# Side-chain replacements in a minibinder against an ARMT1-like protein

The target is the damage-control phosphatase ARMT1-like metal-binding domain-containing protein from Eubacteriales.

Target sequence, possibly one domain of the protein: MKAEKECFECCRNKVSGLLEQYHASESVQAAVLEQMERVLDSAEEKSAPVLMAEVISAAEAHLKVSDSYQYPKKKYNRILMRQEEEIRQEIAGEKDPFLAGLQYAVTGNYIDFGAMSEVKEEKLGELLSKRGEIRLSEEELEYLRADLANAKRLAYITDNAGEIVLDKIFLEVVKEFYPNLEVGVIVRGAPVLNDATYIDAKAVGLTEIASVIPNGTDVPGTPLDQVNETALTWIESADLCIAKGQGNFETLRGCGKNVFYLFLCKCELFVRKFRVGRFTPVLSNEIRIVQYE

Starting binder sequence: MTPSGLTYEELREFVRRLAGDSRRIIRDIRPSANTEIFVSEEHGSILVVISEVLEDLIEALVRLAEANRRRVRGKVWELEGTVAIWYKPR

Predicted starting complex, target first:
Amino acid sequence: MKAEKECFECCRNKVSGLLEQYHASESVQAAVLEQMERVLDSAEEKSAPVLMAEVISAAEAHLKVSDSYQYPKKKYNRILMRQEEEIRQEIAGEKDPFLAGLQYAVTGNYIDFGAMSEVKEEKLGELLSKRGEIRLSEEELEYLRADLANAKRLAYITDNAGEIVLDKIFLEVVKEFYPNLEVGVIVRGAPVLNDATYIDAKAVGLTEIASVIPNGTDVPGTPLDQVNETALTWIESADLCIAKGQGNFETLRGCGKNVFYLFLCKCELFVRKFRVGRFTPVLSNEIRIVQYE
Amino acid sequence: MTPSGLTYEELREFVRRLAGDSRRIIRDIRPSANTEIFVSEEHGSILVVISEVLEDLIEALVRLAEANRRRVRGKVWELEGTVAIWYKPR
């Protein structure tokens, strides 16, 4: 999916946020912003996540940081790990444990790393308490259950750290419903924004229940022309994929594979394309999805 | 060592040989419960994950990335005592 003009402003906002967070000097700010504008001016056919990776890499190089989101990622992983057993018990007590687990996985995508300099456990508790209010397409839910029931292999493509704990819990439910299903979890190859990497998945115990595949990139998405052979083989050989978040949608859109996209419409571009309110969760399949211009 | 460093292909081959060599420093790179290695032939990425503090190995891999900085970019990060080192061609 080619980046649109709105995506350029998202890149500028993210870079400005990093410069402010690290108290960049005026000279560092000027150098980063100049390099960023050159990247945006040379965008060509690149997707928004690929452009984001390039501008973030420029900023991190000037700031001399390699994992700018390390602190909030660590904190959210730990906070959600402490709540796992309570969440598992609540899912098990639901009339529809599959839907409850999926709603928790969606809830993880509401966590806003960029707006908070500090992780607030109370705010996360409020998000989790509203899990049951999440509404997804009933038709797509039925397709998803049917495809899982007939599948031998699922590729699950994650988005963020912290959120990945809820993805793990959902995948535990999936494996209970479909015990012969082989699950591969695809994560980022290296740090970018708040995205989960292999060592996030390892720290939260996801490597104990599924094959975890680092995709070989530091892109906040899944660019199929850049991911390593192992990740590509999983996506191509899986009977279905579940892809989490806007970045995976933006990089996988048009791939022609059986992909269930699960994300929030967080930006004005997506609000317009899906004609939904901001932060509306979307469950859609690559083959059946409808977008507006 | 001069700044001439290894080519990217030599770096990939070095990491693979280190995974199979029984010498002390090379044993610390080989795939094991404490060390995992992910390599892309087509896109050239390498990820080394080290689950315990192996200072000599970590330092050697960081120095290899620095010696080859014109040909590769790399990242080093840590979480809960696990260290990851990633390389990709520029």

Every structure and outcome here is a computed prediction, with no measured affinity behind it.

(1) Trp77→Ile in the binder scores far below the starting sequence, which is the working design until a mutant outperforms it. On strand 3, tryptophan lies against the target's Asp67, Ala190, Pro191, Thr197 and Ile199 and hydrogen-bonds to Thr197. Isoleucine is smaller and has no side-chain donor, but the mutant cannot be placed reliably, so its contacts are unknown.

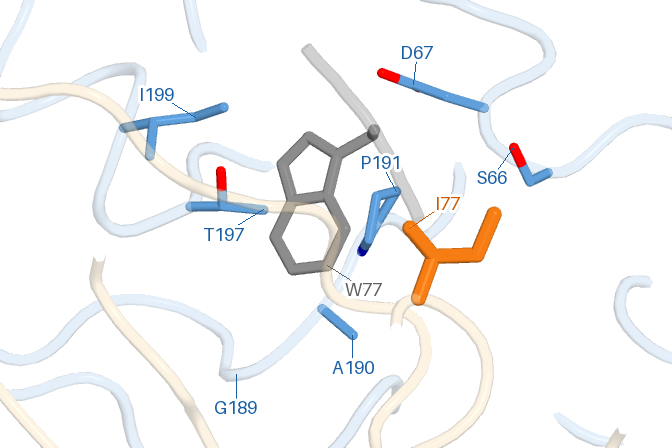
Trp77→Ile laid onto the earlier pose, with the old side chain gray, the new one orange and target residues, including Pro191, Thr197 and Ile199, blue. Here and below, any dashes link polar atoms that lie close in one sampled model; the text follows the consensus of the predictions, so the two can differ.

(2) With Trp77→Met, predicted affinity falls sharply. Methionine reaches most of the same target patch but loses Asp67 and the hydrogen bond to Thr197, while binder Val49, Thr82 and Ala84 all lose touch with target Ile199. The broad, rigid indole probably both fills this site and seats the neighboring strands.

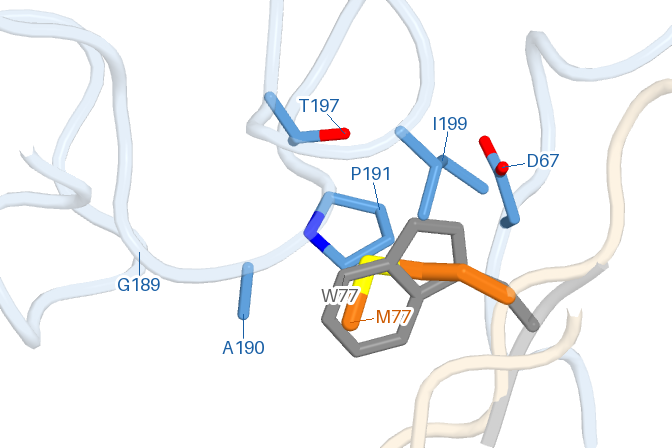
Trp77→Met beside target Asp67, Pro191, Thr197 and Ile199.

(3) His43→Leu ranks far lower. This loop histidine touches target Gln226 and hydrogen-bonds to the backbone of Val227. Leucine rests against both, and Asn228 too, but cannot make the bond, suggesting that extra packing is a poor substitute for a polar partner here.

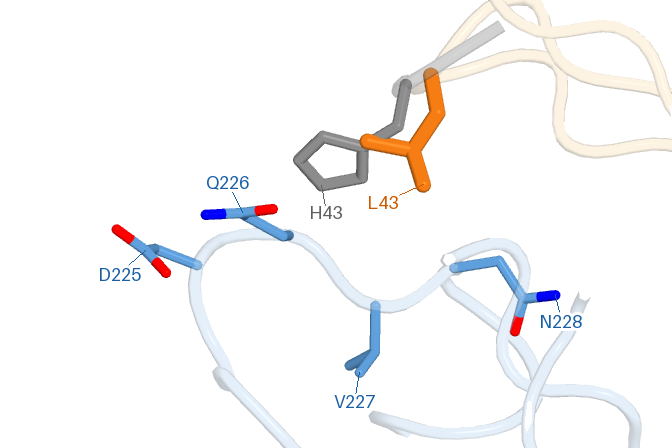
His43→Leu beside target Gln226, Val227 and Asn228.

(4) Predicted affinity rises with His43→Lys/Pro89→Val, which becomes the working design. Lysine lies along target Gln226 and Val227 and exchanges histidine's hydrogen bond for one to the backbone of Asp225. Binder position 89, on strand 4, has no lasting target contact before or after. Lysine offers the more visible explanation, but neither replacement is tested alone.

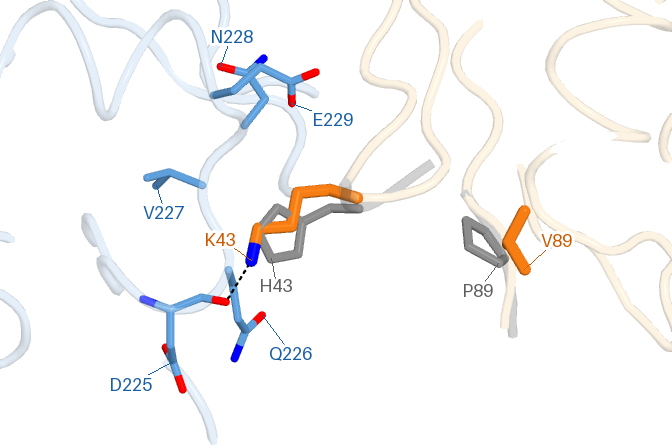
His43→Lys/Pro89→Val with the target stretch from Asp225 to Glu229.

(5) Val49→Ala/Thr82→Val underperforms heavily in silico. On strand 2, alanine keeps valine's contact with target Tyr198 but no longer reaches Ile199. On strand 4, Val82 retains target Ile199 and adds Lys202. Elsewhere, binder Glu36 and Ser40 lose their hydrogen bonds to target Tyr198 and Glu229, while binder Glu42 gains contacts. Thinner hydrophobic packing at position 49 is a plausible cause, though the two effects cannot be separated.

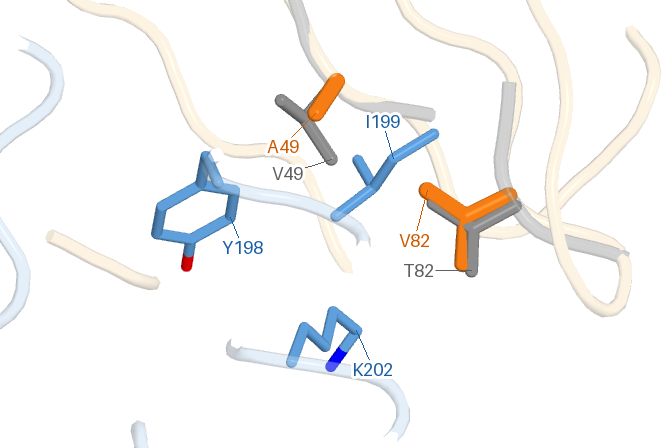
Val49→Ala/Thr82→Val beside target Tyr198, Ile199 and Lys202.

(6) Lys75→Arg scores about level with the working design and is not kept. Both side chains reach from strand 3 to form salt bridges with target Glu60 and Asp218. Arginine gives up the hydrogen bond to the backbone of target Pro191 at no evident cost, which suggests that the charge matters more.

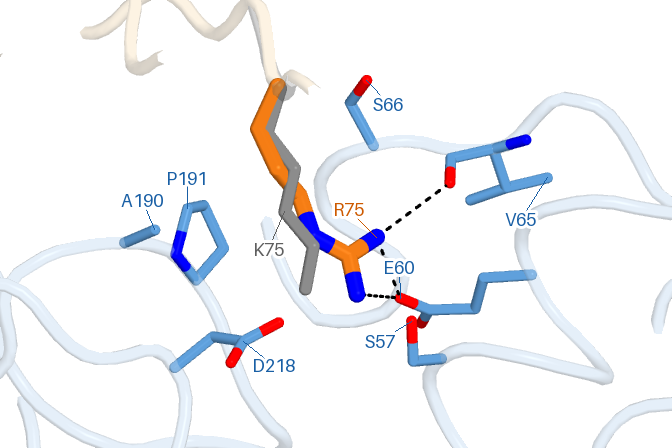
Lys75→Arg beside target Glu60, Pro191 and Asp218.

(7) Glu80→Ser ranks lower. The loop glutamate pairs with target Arg78, whereas the short, neutral serine only grazes target Lys74. Binder Glu36 and Ser40 also lose their hydrogen bonds, and new contacts from binder Glu42 apparently do not make up for these and the missing salt bridge.

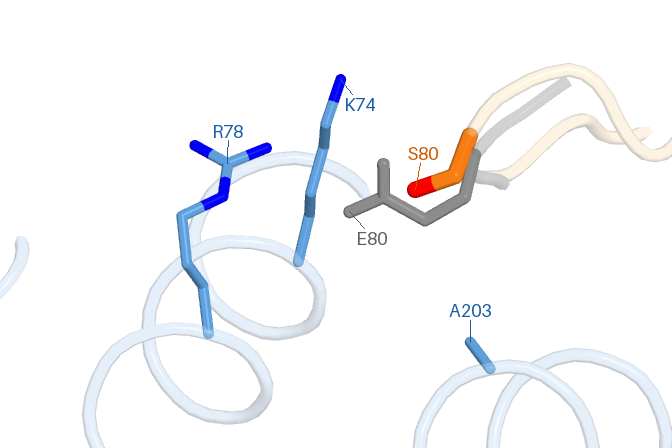
Glu80→Ser beside target Lys74, Arg78 and Ala203.

(8) For Ser45→Phe/Leu47→Phe, predicted affinity falls steeply. In the working design's strand 2, Ser45 just brushes target Gly216 and Leu47 rests on target Pro214. Two aromatic rings may crowd this surface, but the mutant has no dependable modelled placement, and neither replacement can be singled out.

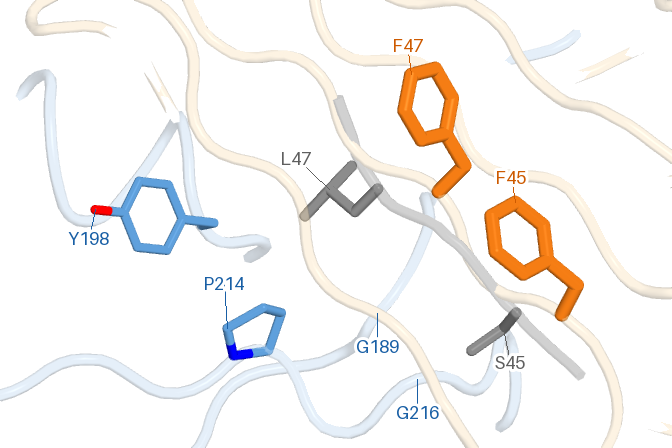
Ser45→Phe/Leu47→Phe near target Tyr198, Pro214 and Gly216.

(9) Glu41→Gln scores far below the working design. This loop glutamate hydrogen-bonds through its backbone to target Glu229, and glutamine holds no persistent contact. Since glutamine has the same backbone atoms, the contacts do not explain why so modest a change costs so much.

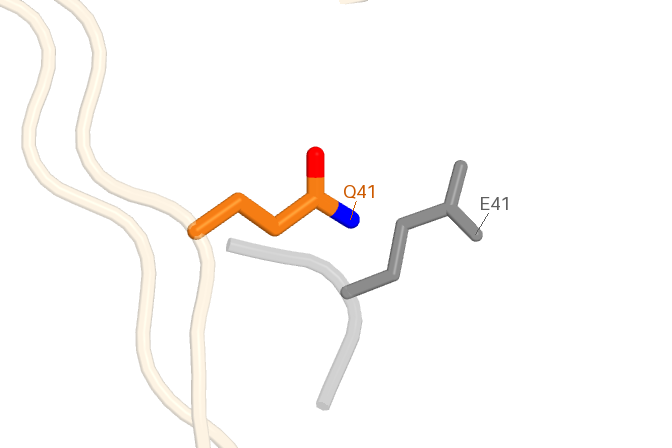
Glu41→Gln, with the old binder laid onto the new pose and no target residue near enough to draw.

(10) Ser40→Arg/Glu42→Ala ranks much lower. Ser40, on strand 1, hydrogen-bonds to target Glu229, while the loop's Glu42 sits against that same acid despite their like charges. Adding a cation and removing an anion might seem helpful, yet Arg40 settles on target Thr230 without a salt bridge, and Ala42 on target Asn228. Binder Glu41 and Glu36 also lose their hydrogen bonds, so local geometry may count for more than net charge.

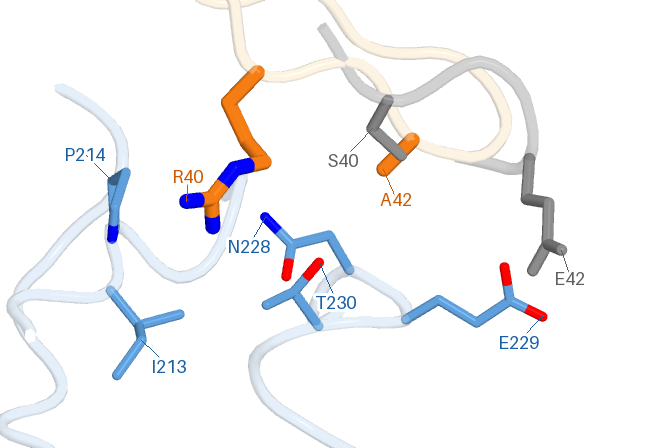
Ser40→Arg/Glu42→Ala near target Asn228, Glu229 and Thr230, with the old binder laid onto the new pose.

(11) Predicted affinity falls with Lys43→Gly. Glycine loses the bond to the backbone of target Asp225 and the packing on Gln226 and Val227. Taken with histidine and leucine, this suggests that the position needs a side chain able to hydrogen-bond to the target's backbone.

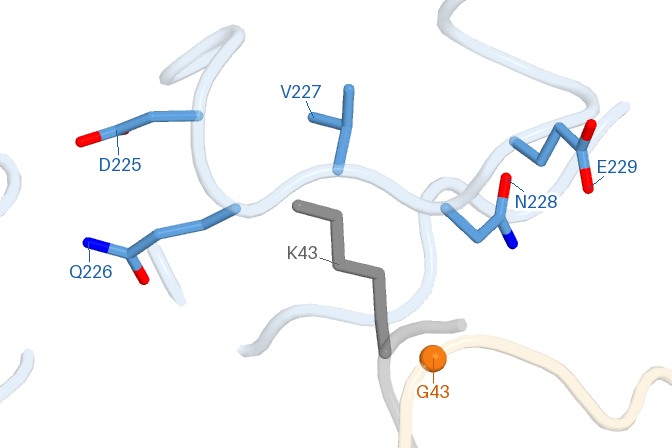
Lys43→Gly beside target Asp225, Gln226 and Val227.

(12) Lys75→Phe underperforms by a wide margin in silico. The ring touches target Ser66, Ala190 and Pro191 but cannot replace lysine's salt bridges to Glu60 and Asp218. Binder Arg73 picks up target Glu60, while binder Glu41 loses its backbone bond. Given that arginine is tolerated at position 75, the missing positive charge is the likely problem.

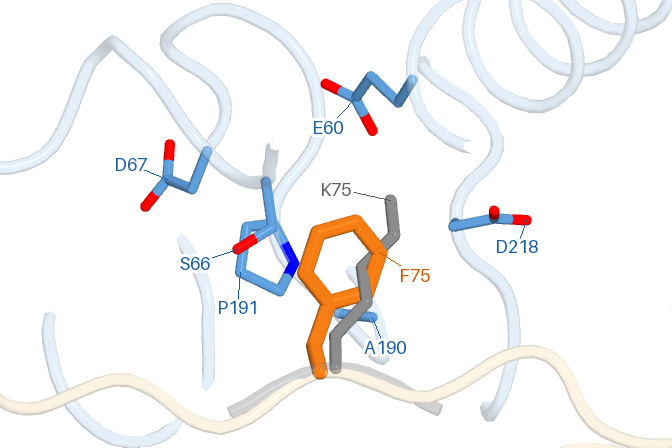
Lys75→Phe beside target Glu60, Ser66, Pro191 and Asp218.

(13) Gly74→Ser scores above the working design and is carried forward. Neither residue makes a stable target contact, so the contacts offer no explanation. Serine generally suits a β-strand better than glycine and may steady strand 3, which carries binder Lys75 and Trp77.

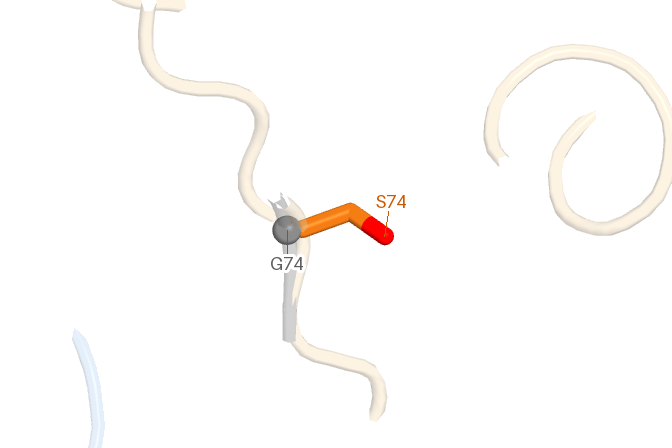
Gly74→Ser, with no target residue close enough to show.

(14) Val49→Glu ranks far lower. Valine's packing on target Tyr198 and Ile199 disappears, glutamate finds no steady partner, and the binder shifts. Binder Glu36 lets go of target Tyr198 and Lys202, although binder Glu42 and Arg73 gain contacts. A carboxylate is probably too costly to bury against this hydrophobic patch.

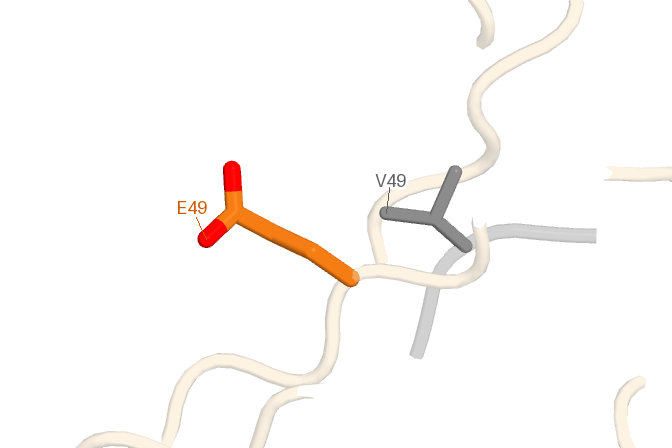
Val49→Glu, with the old binder overlaid on the new pose and no target residue within drawing range.

(15) Glu80→Ser, now in the working design carrying Ser74, scores far below it. The salt bridge to target Arg78 is lost, and serine has no lasting contact at all. Binder Glu36 and Ser40 again lose hydrogen bonds as Glu42 gains others. A penalty in both backgrounds supports a role for the acid at position 80.

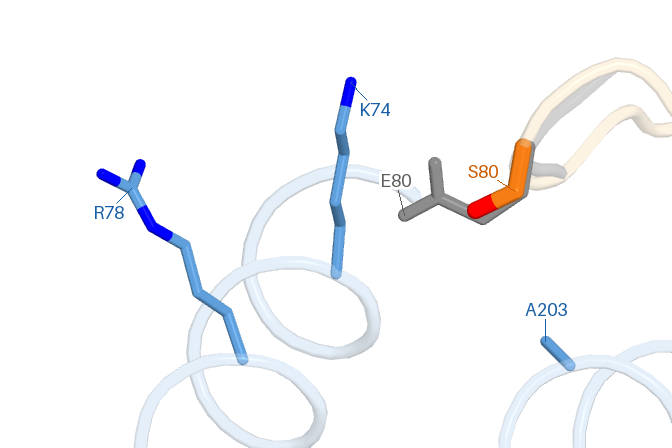
Glu80→Ser near target Lys74, Arg78 and Ala203.

(16) With Ser22→Ile, predicted affinity rises, and the replacement joins the working design. Neither side chain engages the target from this position in helix 1. Elsewhere, binder Lys43 trades target Val227 for Asn228, and binder Glu80 gains target Ala203. These small shifts do not clearly explain the gain; better packing within the binder is one possibility.

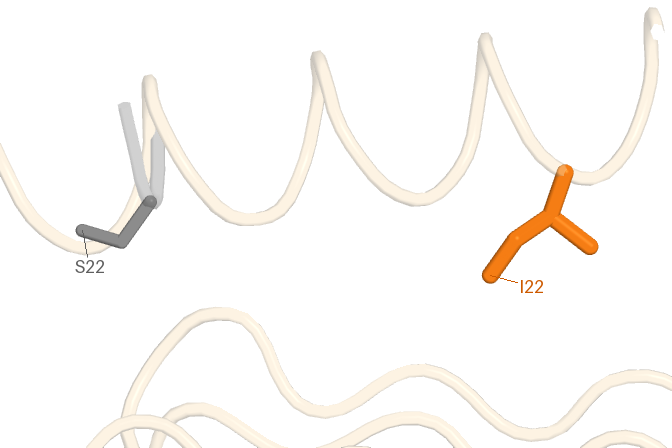
Ser22→Ile, with the old binder laid onto the new pose and no target residue near enough to show.

(17) Glu42→His/Glu80→Asp leaves predicted affinity about unchanged and is not kept. Histidine preserves the backbone bond and packing with target Glu229 while removing the like-charge pairing. Aspartate keeps the salt bridge to target Arg78 but loses contact with Lys74 and Ala203. Both replacements may be neutral, or their effects may cancel.

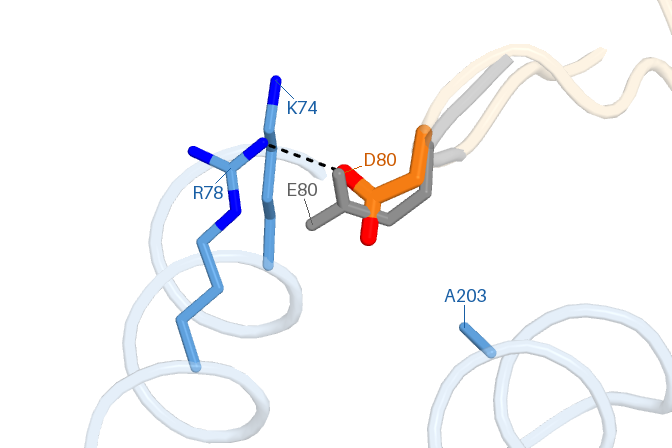
Glu80→Asp beside target Lys74, Arg78 and Ala203.

The best design overall is mutant 16, which carries Ser22→Ile/His43→Lys/Gly74→Ser/Pro89→Val. It ranks far higher than the start, and its interface is predicted with confidence.

Final binder sequence: MTPSGLTYEELREFVRRLAGDIRRIIRDIRPSANTEIFVSEEKGSILVVISEVLEDLIEALVRLAEANRRRVRSKVWELEGTVAIWYKVR

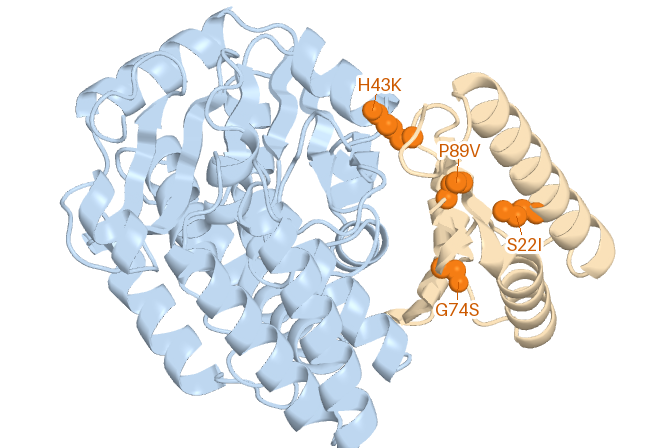
The whole final complex, with the target pale blue, the binder pale orange and side chains that differ from the start as orange spheres.

Against this target, the predictions favor a binder sheet with a hydrophobic center: tryptophan at position 77 against target Pro191, Thr197 and Ile199, and a nonpolar side chain such as valine at 49 against target Tyr198 and Ile199. Binder Phe38, Leu47, Leu79 and Trp86 extend the modelled packing, though none is varied alone. Around this center, they favor a positive charge at 75 for target Glu60 and Asp218, an acid at 80 for target Arg78, and a hydrogen-bond donor at 43 for the backbone of the target's Asp225–Val227 loop.

The predictions also favor preserving the hydrogen bonds from binder Glu36 to target Tyr198 and from binder Ser40 and Glu41 to target Glu229, which many lower-ranked mutants lose. Away from the contacts, they prefer binder Ser74 and Ile22. They disfavor smaller nonpolar residues at 77, an acid at 49, loss of charge at 41, 75 or 80, leucine or glycine at 43, and paired aromatic rings at 45 and 47.